Target, ribosomal protein L7Ae from Eubacteriales: MNDSVLNLLGLCRRAGRLSLGHDACKQAINSGKAKLCIICSDASERLSDEISGLAKAHNKTVYDVKYTMLDIKQALSFKAAVFTVDDEGFAKSLIAKLNENQSGEERIL

Starting binder, a 125-residue nanobody: QVQLQESGGGLVQAGGSLRLSCTTSGFRTRFYYISWFRQAPGEEREFVGAIDGFGGDTYYADSVKGRFTISRDNAKNTFYLQMNSLKTEDTAVYYCAARPLYQNGDFRPELYAYWGQGTQVTVSS

Co-folded model of the target and the binder:
């Protein structure tokens, strides 16, 4: 796997530091466990707006990523349009990698 | 491909007005603060202001409050910086930039994922 973001998300999952899907994501944001909210590129506008509004109320970072739900399923063996990273260290590292990887010359893997 | 492209810079007399535009493509602005920074020669980039792409709330540096206004077009892909009552101290290269929402009040340049190339604003006395 050549995608550094997906590799780090895999580590987060193995460490038990992801909350997967709509209900778990909302619960993690409301409880303060969520440190970063991830929205897949094919998440519906309604779901995206709901999570963004909740993240705003709790001052949590929201990142729209280039990955579809299928990309996430293939790389990480879960299917979710939204999920949270529930560890501050992982979240900071992911944001740094996401900022690097969203420049205009990236290729789909 | 993500692009932010500034336009509208130029020479203006002190007390005058100028409107900068930032045209965006390749990303969903609703997930970002779209922001303006400026940089004079030999200085660090200075935050000027931001607009929340989701909710539209605006934020301004104290040095520009009441003089500068950020807005966006109906298509949501062009953002404006209206600069009124310009001073010679406003002379700088102005940059459009985007960072992920949220963390209100934290507009440090290292948090920004995307940057434009900049447009020169020169305010003469």
């Amino acid at each position: 796997m050549n995608d550094s973001v997906l590799n780090l998300l895999g580590l987060c999952r193995r460490a038990g530091r992801l909350s997967l899907g709509h209900d778990a994501c909302k619960q993690a944001i409301n409880s303060g466990k969520a440190k970063l909210c991830i929205i897949c590129s094919d998440a519906s506008e309604r779901l995206s707006d709901e999570i963004s509004g909740l993240a705003k109320a709790h001052n949590k970072t929201v990142y729209d990523v280039k990955y579809t739900m299928l990309d996430i399923k293939q790389a990480l063996s879960f299917k979710a349009a939204v999920f949270t990273v529930d560890d501050e260290g992982f979240a900071k590292s992911l944001i740094a990698k996401l900022n690097e990887n969203q420049s205009g010359e990236e290729r789909i893997l | 491909q993500v692009q932010l492209q500034e336009s509208g810079g130029g020479l203006v007399q002190a007390g005058g007005s100028l409107r900068l535009s930032c045209t965006t493509s390749g990303f969903r602005t609703r997930f970002y603060y779209i922001s303006w920074f400026r940089q004079a020669p030999g200085e660090e980039r200075e935050f000027v202001g931001a607009i929340d792409g989701f909710g539209g709330d605006t934020y301004y540096a104290d040095s520009v409050k009441g003089r500068f206004t950020i807005s966006r077009d109906n298509a949501k892909n062009t953002f404006y910086l209206q600069m009124n009552s310009l001073k010679t101290e406003d002379t700088a290269v102005y940059y459009c930039a985007a960072r992920p929402l949220y963390q209100n009040g934290d507009f440090r340049p290292e948090l920004y994922a995307y940057w434009g190339q900049g447009t020169q604003v020169t305010v003469s006395s």

The site centres on the target's Val62–Val65 strand and its adjoining loops. On one side is a helix carrying Glu45, Asp49 and Lys56, and on the other a helix carrying Ile95, Asn99 and Gln102. Numbering is sequential along each chain and follows no antibody scheme.

All structures and outcomes here are computed, not measured. Each round is compared with the template, meaning the best design so far.

## Round 1: Arg28His + Asp52Asn

Our calculations indicate that this pair strongly disfavors complex formation. In the template, CDR1's Arg28 forms a salt bridge with target Asp64, and CDR2's Asp52 does the same with target Lys56. Largely neutral replacements would weaken that attraction, but the variant has no reliable pose to check this against.

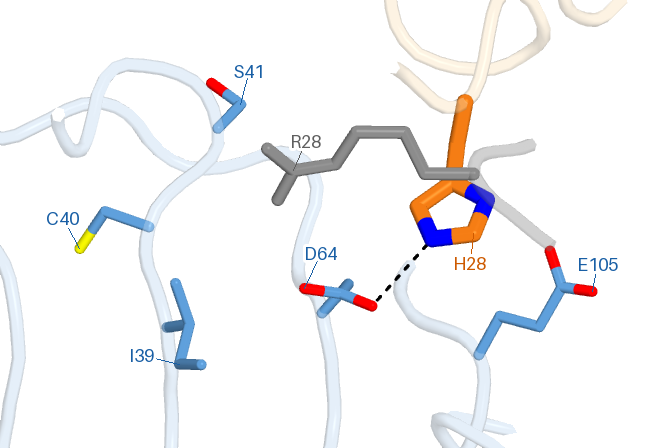
Arg28His near target Ser41 and Asp64, with the old side chain gray, the new one orange and target residues blue. Dashes in these pictures mark polar contacts in a single prediction; the text counts only contacts that most of the models share.

## Round 2: Arg28Trp + Tyr102Trp

This variant probably binds much worse, going by the prediction. It gives up Arg28's charge and enlarges CDR3's Tyr102, which rests against target Ala55 and Lys56. The indoles may be hard to fit in this template, though no dependable complex emerges to show it.

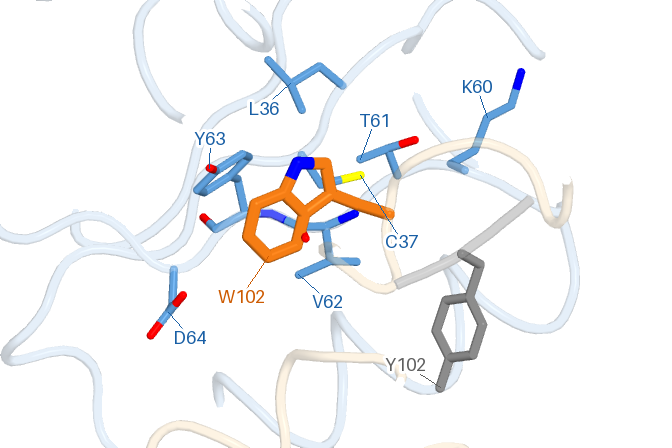
Tyr102Trp overlaid on the template pose, near target Lys60, Thr61 and Val62.

## Round 3: Tyr102Trp + Gln103His

All told, this variant is predicted to bind far more weakly. Binder Gln103 hydrogen-bonds to target Thr61 and, through its backbone, to Asn59. A shorter, stiffer histidine might miss Thr61, but the docking is uncertain and its effect cannot be separated from the tryptophan's.

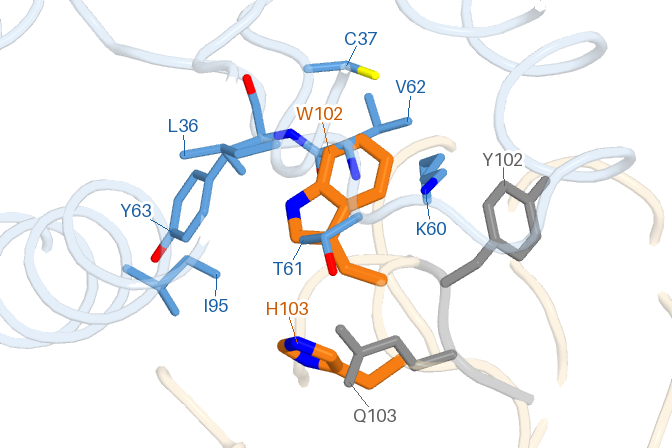
Tyr102Trp + Gln103His overlaid on the template pose, along target Lys60 to Tyr63.

## Round 4: Asn104Asp + Ala113Gly

Bearing these substitutions, the binder is expected to bind much less strongly, and it finds no clear pose. Its Asn104 backbone normally bonds to target Asn59, while its Ala113 sits against target Asn99. The added charge, the lost methyl group or a floppier CDR3 could each contribute.

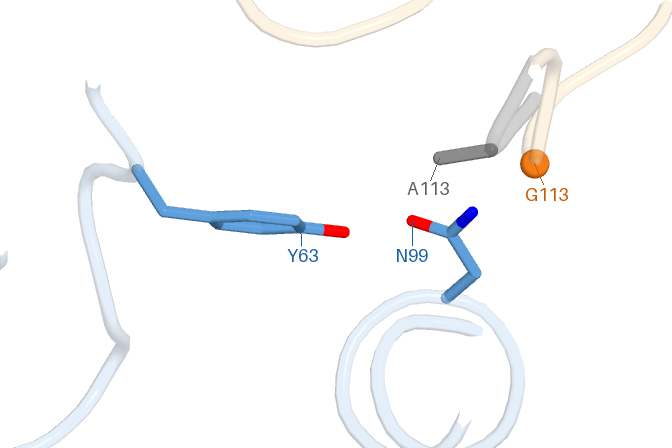
Ala113Gly overlaid on the template pose, beside target Tyr63 and Asn99.

## Round 5: Pro100Lys + Tyr114Ile

Our calculations put this pair far behind the template. Binder Pro100 lies against target Tyr63, and binder Tyr114 against target Gln102. Replacing those rings with a long cation and a branched aliphatic chain plausibly spoils the fit, although the new contacts cannot be reliably placed.

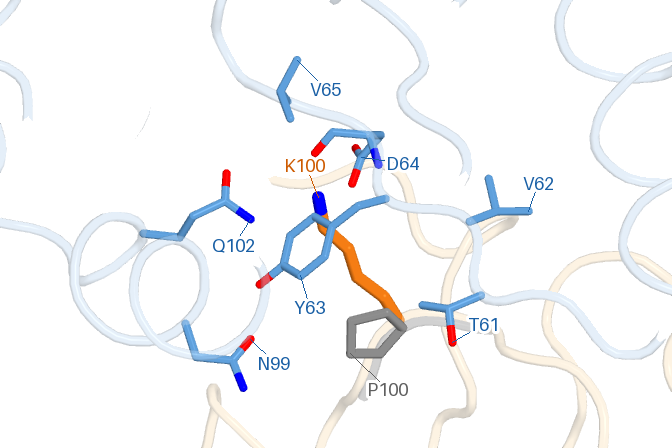
Pro100Lys overlaid on the template pose, near target Tyr63, Asp64 and Gln102.

## Round 6: Asn104Gly + Leu111Ile

This variant binds much worse, according to the model, with no settled pose. Binder Leu111 only grazes target Asn99, and glycine could in principle keep Asn104's backbone bond to target Asn59. The contacts do not explain so large a drop.

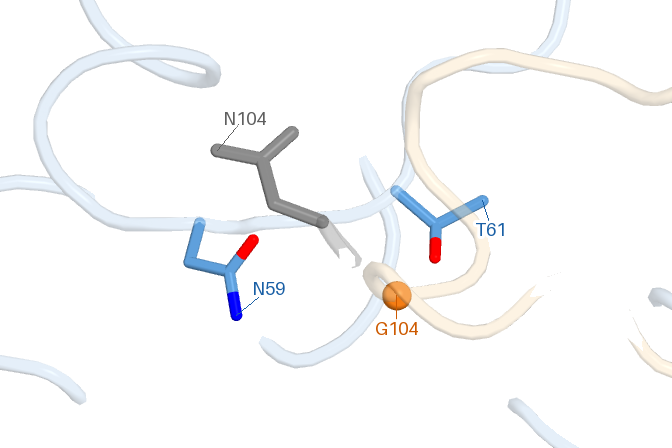
Asn104Gly overlaid on the template pose, beside target Asn59 and Thr61.

## Round 7: Phe31Tyr + Pro100Arg

Overall, predicted binding is far weaker, and no trustworthy complex forms. Binder Phe31 nestles against target Ile39, Ser48 and Asp64, where an extra hydroxyl may not fit. Arginine at 100 also puts another long, charged side chain by the target strand, echoing round 5.

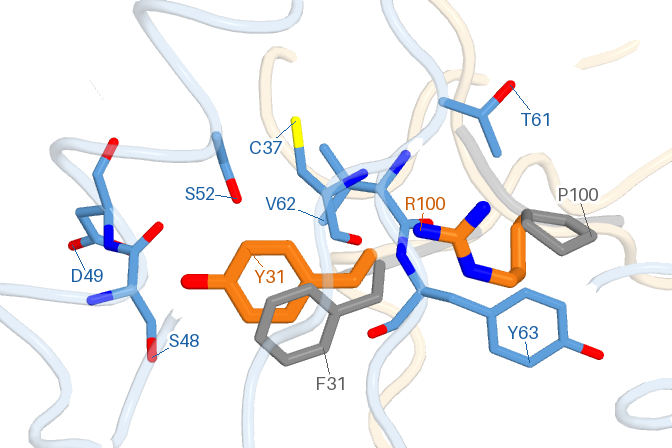
Phe31Tyr + Pro100Arg overlaid on the template pose, near target Ser48, Ser52 and Tyr63.

## Round 8: Tyr32Gly + Arg99Tyr

With these substitutions, the binder is predicted to hold the target much less strongly. Glycine cannot make Tyr32's hydrogen bonds to target Asp64 and Gln102. Binder Arg99 hardly reaches target Thr61, so any role it has may lie in loop shape. The variant's placement is too uncertain to say more.

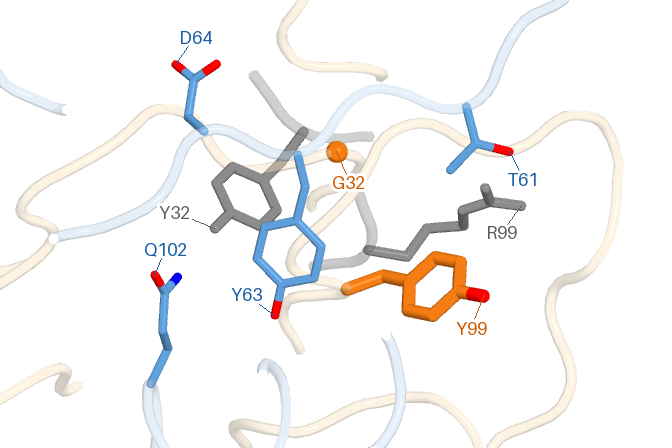
Tyr32Gly + Arg99Tyr with target Thr61, Tyr63, Asp64 and Gln102.

## Round 9: Arg28Leu + Gly55Tyr

Our calculations indicate that this combination heavily disfavors binding, leaving no convincing pose. Leucine cannot keep the salt bridge to target Asp64. Binder Gly55 just brushes target Lys56, and a tyrosine there might strain the CDR2 turn. The starting design is still the template.

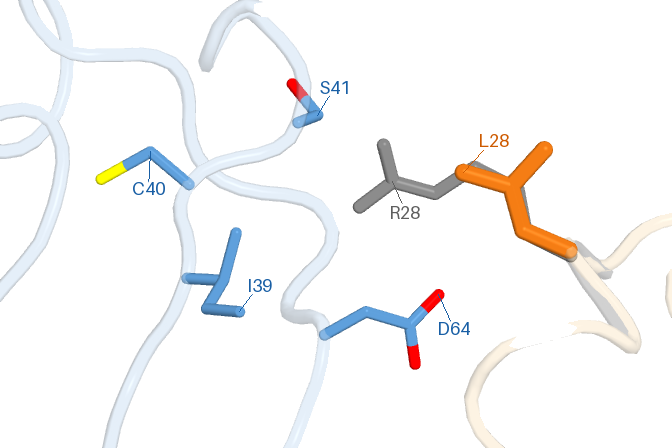
Arg28Leu overlaid on the template pose, near target Ser41 and Asp64.

## Round 10: Pro100Thr + Tyr102Trp

This variant is predicted to bind better, and it becomes the template. Where Pro100 leaned on target Tyr63, Thr100 makes a backbone-to-backbone hydrogen bond with target Asp64 and also bonds to Gln102. Binder Trp102 keeps tyrosine's contact with target Lys56, extends to Asn59 and Lys60, and pairs backbones with Val62.

The pose shifts too. Binder Phe31 loses its packing, while Tyr32 settles against target Ser52, Lys56 and Val62.

Proline lacks a backbone NH, so replacing it plausibly helps CDR3 pair with the target strand. Lysine and arginine also have that NH yet appeared in much poorer variants, so a small polar side chain may matter as well. Trp102 likewise appeared in earlier losses, and neither substitution can take sole credit.

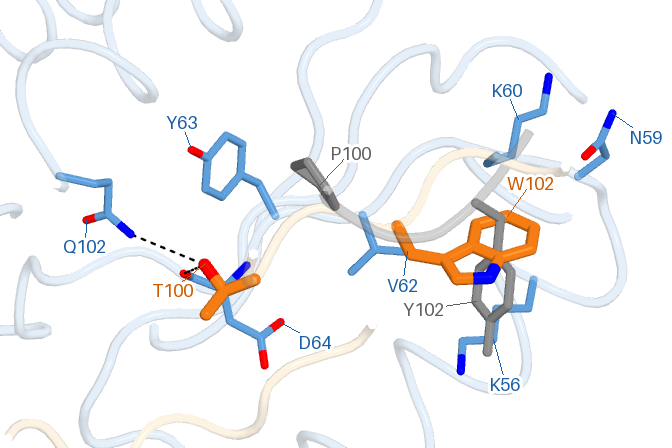
Pro100Thr + Tyr102Trp with target Lys56, Asn59, Val62 and Asp64.

## Round 11: Arg30Lys + Leu101Gln

All told, this variant is expected to bind more weakly. Lys30 keeps arginine's salt bridge to target Asp49 and adds a hydrogen bond to Ser52. Binder Gln101 stays against target Tyr63, as leucine did, and bonds to it and to Gln102.

However, the pose moves. Although CDR2 gains contacts, binder Thr100 loses packing and a hydrogen bond at target Asp64, and binder Tyr32 leaves target Lys56. The new polar contacts apparently do not repay those losses.

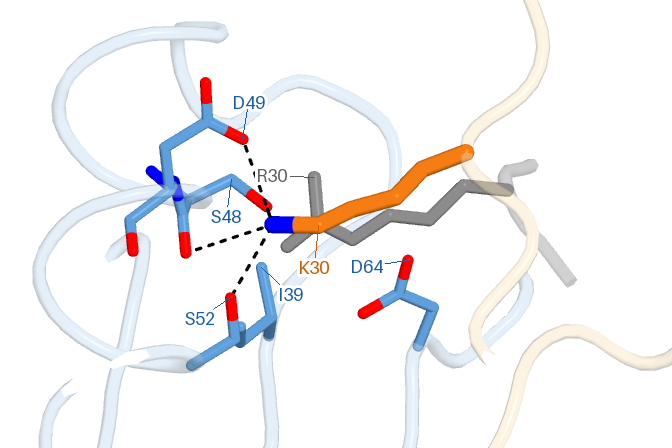
Arg30Lys with target Ser48, Asp49 and Ser52.

## Round 12: Thr100Arg + Ala113Gly

Carrying this pair, the binder has much weaker computed binding and no well-defined pose. Its Ala113 only skims the target, whereas its Thr100 fits closely against target Asp64. Crowding by arginine is a reasonable suspect, though Ala113Gly was also part of the loss in round 4.

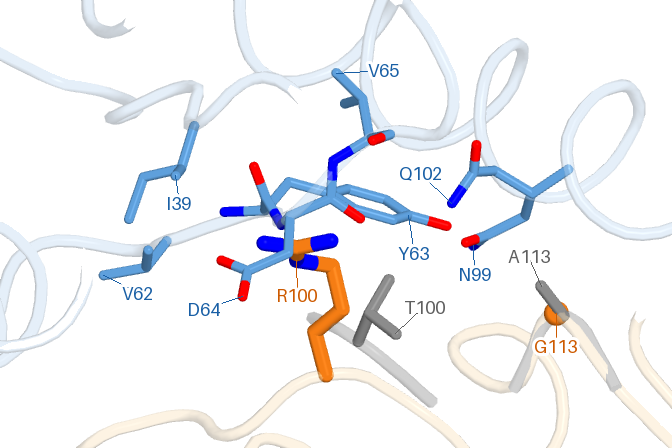
Thr100Arg + Ala113Gly overlaid on the template pose, near target Tyr63, Asp64 and Asn99.

## Round 13: Arg28Trp + Ile34Val

Our calculations indicate that this pair favors complex formation, and both substitutions carry forward. Arg28 has no lasting target contact in the round 10 template, while Trp28 spreads across target Ser41, Asp64, Val65, Lys66 and Gln102. Binder Thr29 also gains a hydrogen bond to Asp64. Position 34 makes no steady contact before or after, though an indirect effect is possible.

Round 2 had the same tryptophans at 28 and 102 without Thr100 and Val34, so their value seems to depend on context.

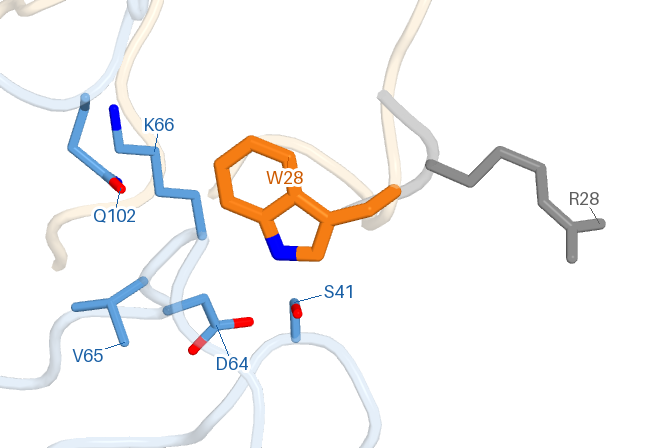
Arg28Trp with target Ser41, Asp64, Val65, Lys66 and Gln102.

## Round 14: Phe31Ile + Tyr32Ile

This variant binds better in the model and becomes the template. Ile31 lightly touches target Ser48, Asp49 and Ser52, whereas Phe31 had no stable contact. Ile32 gives up tyrosine's contacts with target Lys56, Val62 and Asp64, and binder Ala113 slips off target Asn99.

The gains come elsewhere: binder Arg30 and Asp52 form salt bridges with target Glu45 and Lys56, respectively, and binder Phe54 meets target Asp49. Smaller CDR1 side chains may let these residues approach the helix more closely.

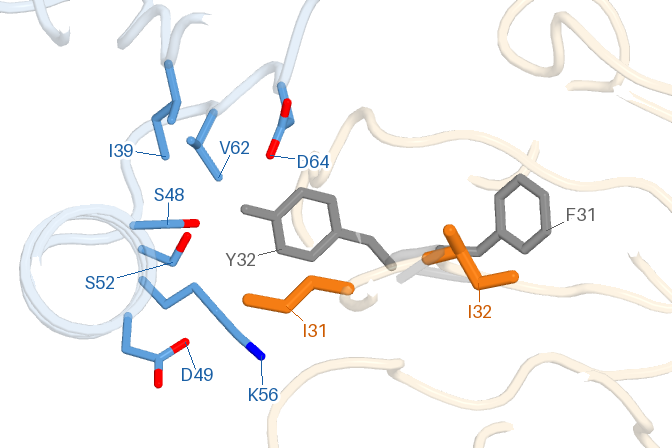
Phe31Ile + Tyr32Ile with target Ser48, Asp49, Ser52, Lys56 and Asp64.

## Round 15: Arg30Asn + Asp52Gln

Taken together, these substitutions are predicted to weaken binding greatly, and the pose becomes unreliable. Neutral amides cannot reproduce Arg30's salt bridges to target Glu45 and Asp49, or Asp52's to target Lys56. This suggests that charge pairing along the helix matters.

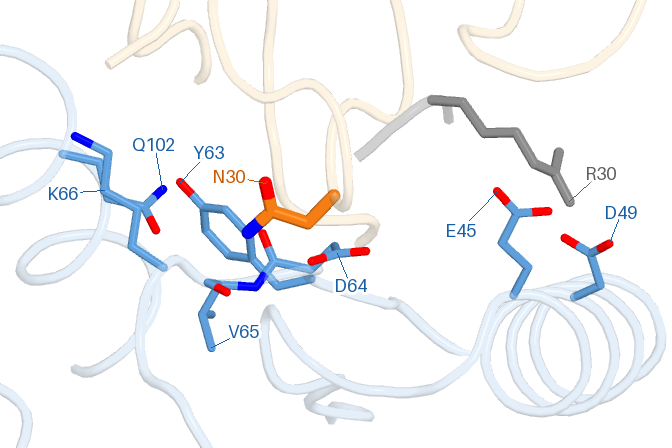
Arg30Asn overlaid on the template pose, with target Glu45, Asp49 and Asp64.

## Round 16: Tyr33Ile + Thr100Ile

Bearing these substitutions, the binder is expected to bind far less strongly, with no credible docking. Isoleucine keeps Thr100's branching but puts a larger, nonpolar group beside target Asp64. Binder Tyr33 scarcely contacts target Lys56 but might support the loops, so either change could be responsible.

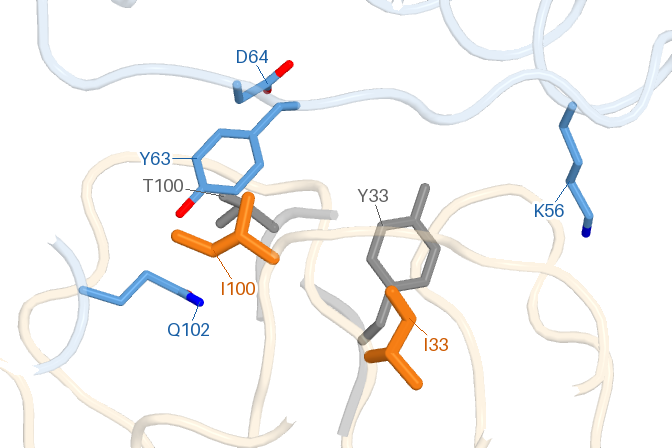
Tyr33Ile + Thr100Ile with target Lys56, Tyr63, Asp64 and Gln102.

## What the predictions favor

The best design comes from round 14 and has a confidently modelled interface. It carries Arg28Trp + Phe31Ile + Tyr32Ile + Ile34Val + Pro100Thr + Tyr102Trp and is predicted to bind far better than the start.

Final sequence: QVQLQESGGGLVQAGGSLRLSCTTSGFWTRIIYVSWFRQAPGEEREFVGAIDGFGGDTYYADSVKGRFTISRDNAKNTFYLQMNSLKTEDTAVYYCAARTLWQNGDFRPELYAYWGQGTQVTVSS

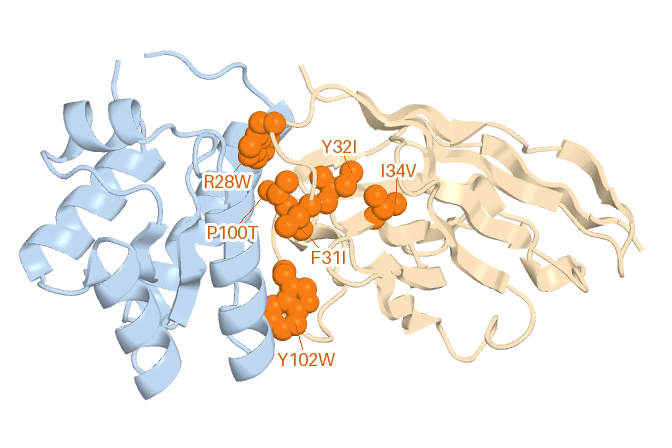
The whole final complex, with the target pale blue, the binder pale orange and side chains that differ from the start as orange spheres.

The predictions favor a CDR3 that pairs its backbone with target Val62 and Asp64. That goes with a small polar threonine at binder position 100, a hydrophobic leucine at 101 against target Tyr63 and Ile95, and a broad tryptophan at 102. Amide residues at 103 and 104 hydrogen-bond to target Thr61 and Asn59.

In that pose, CDR1 does best with a large aromatic at 28 and a hydrogen-bonding threonine at 29 near target Asp64, plus aliphatic residues at 31 and 32. The target's charged helix is matched by binder Arg30 opposite Glu45 and Asp49, binder Asp52 opposite Lys56, and the ring of binder Phe54 along its face.

The predictions argue against neutralizing binder positions 30 and 52, or placing long cations or isoleucine at 100. They also discourage adding polar contacts at the cost of the fit against target Asp64. Since every round changes two residues, each single-position preference remains an inference.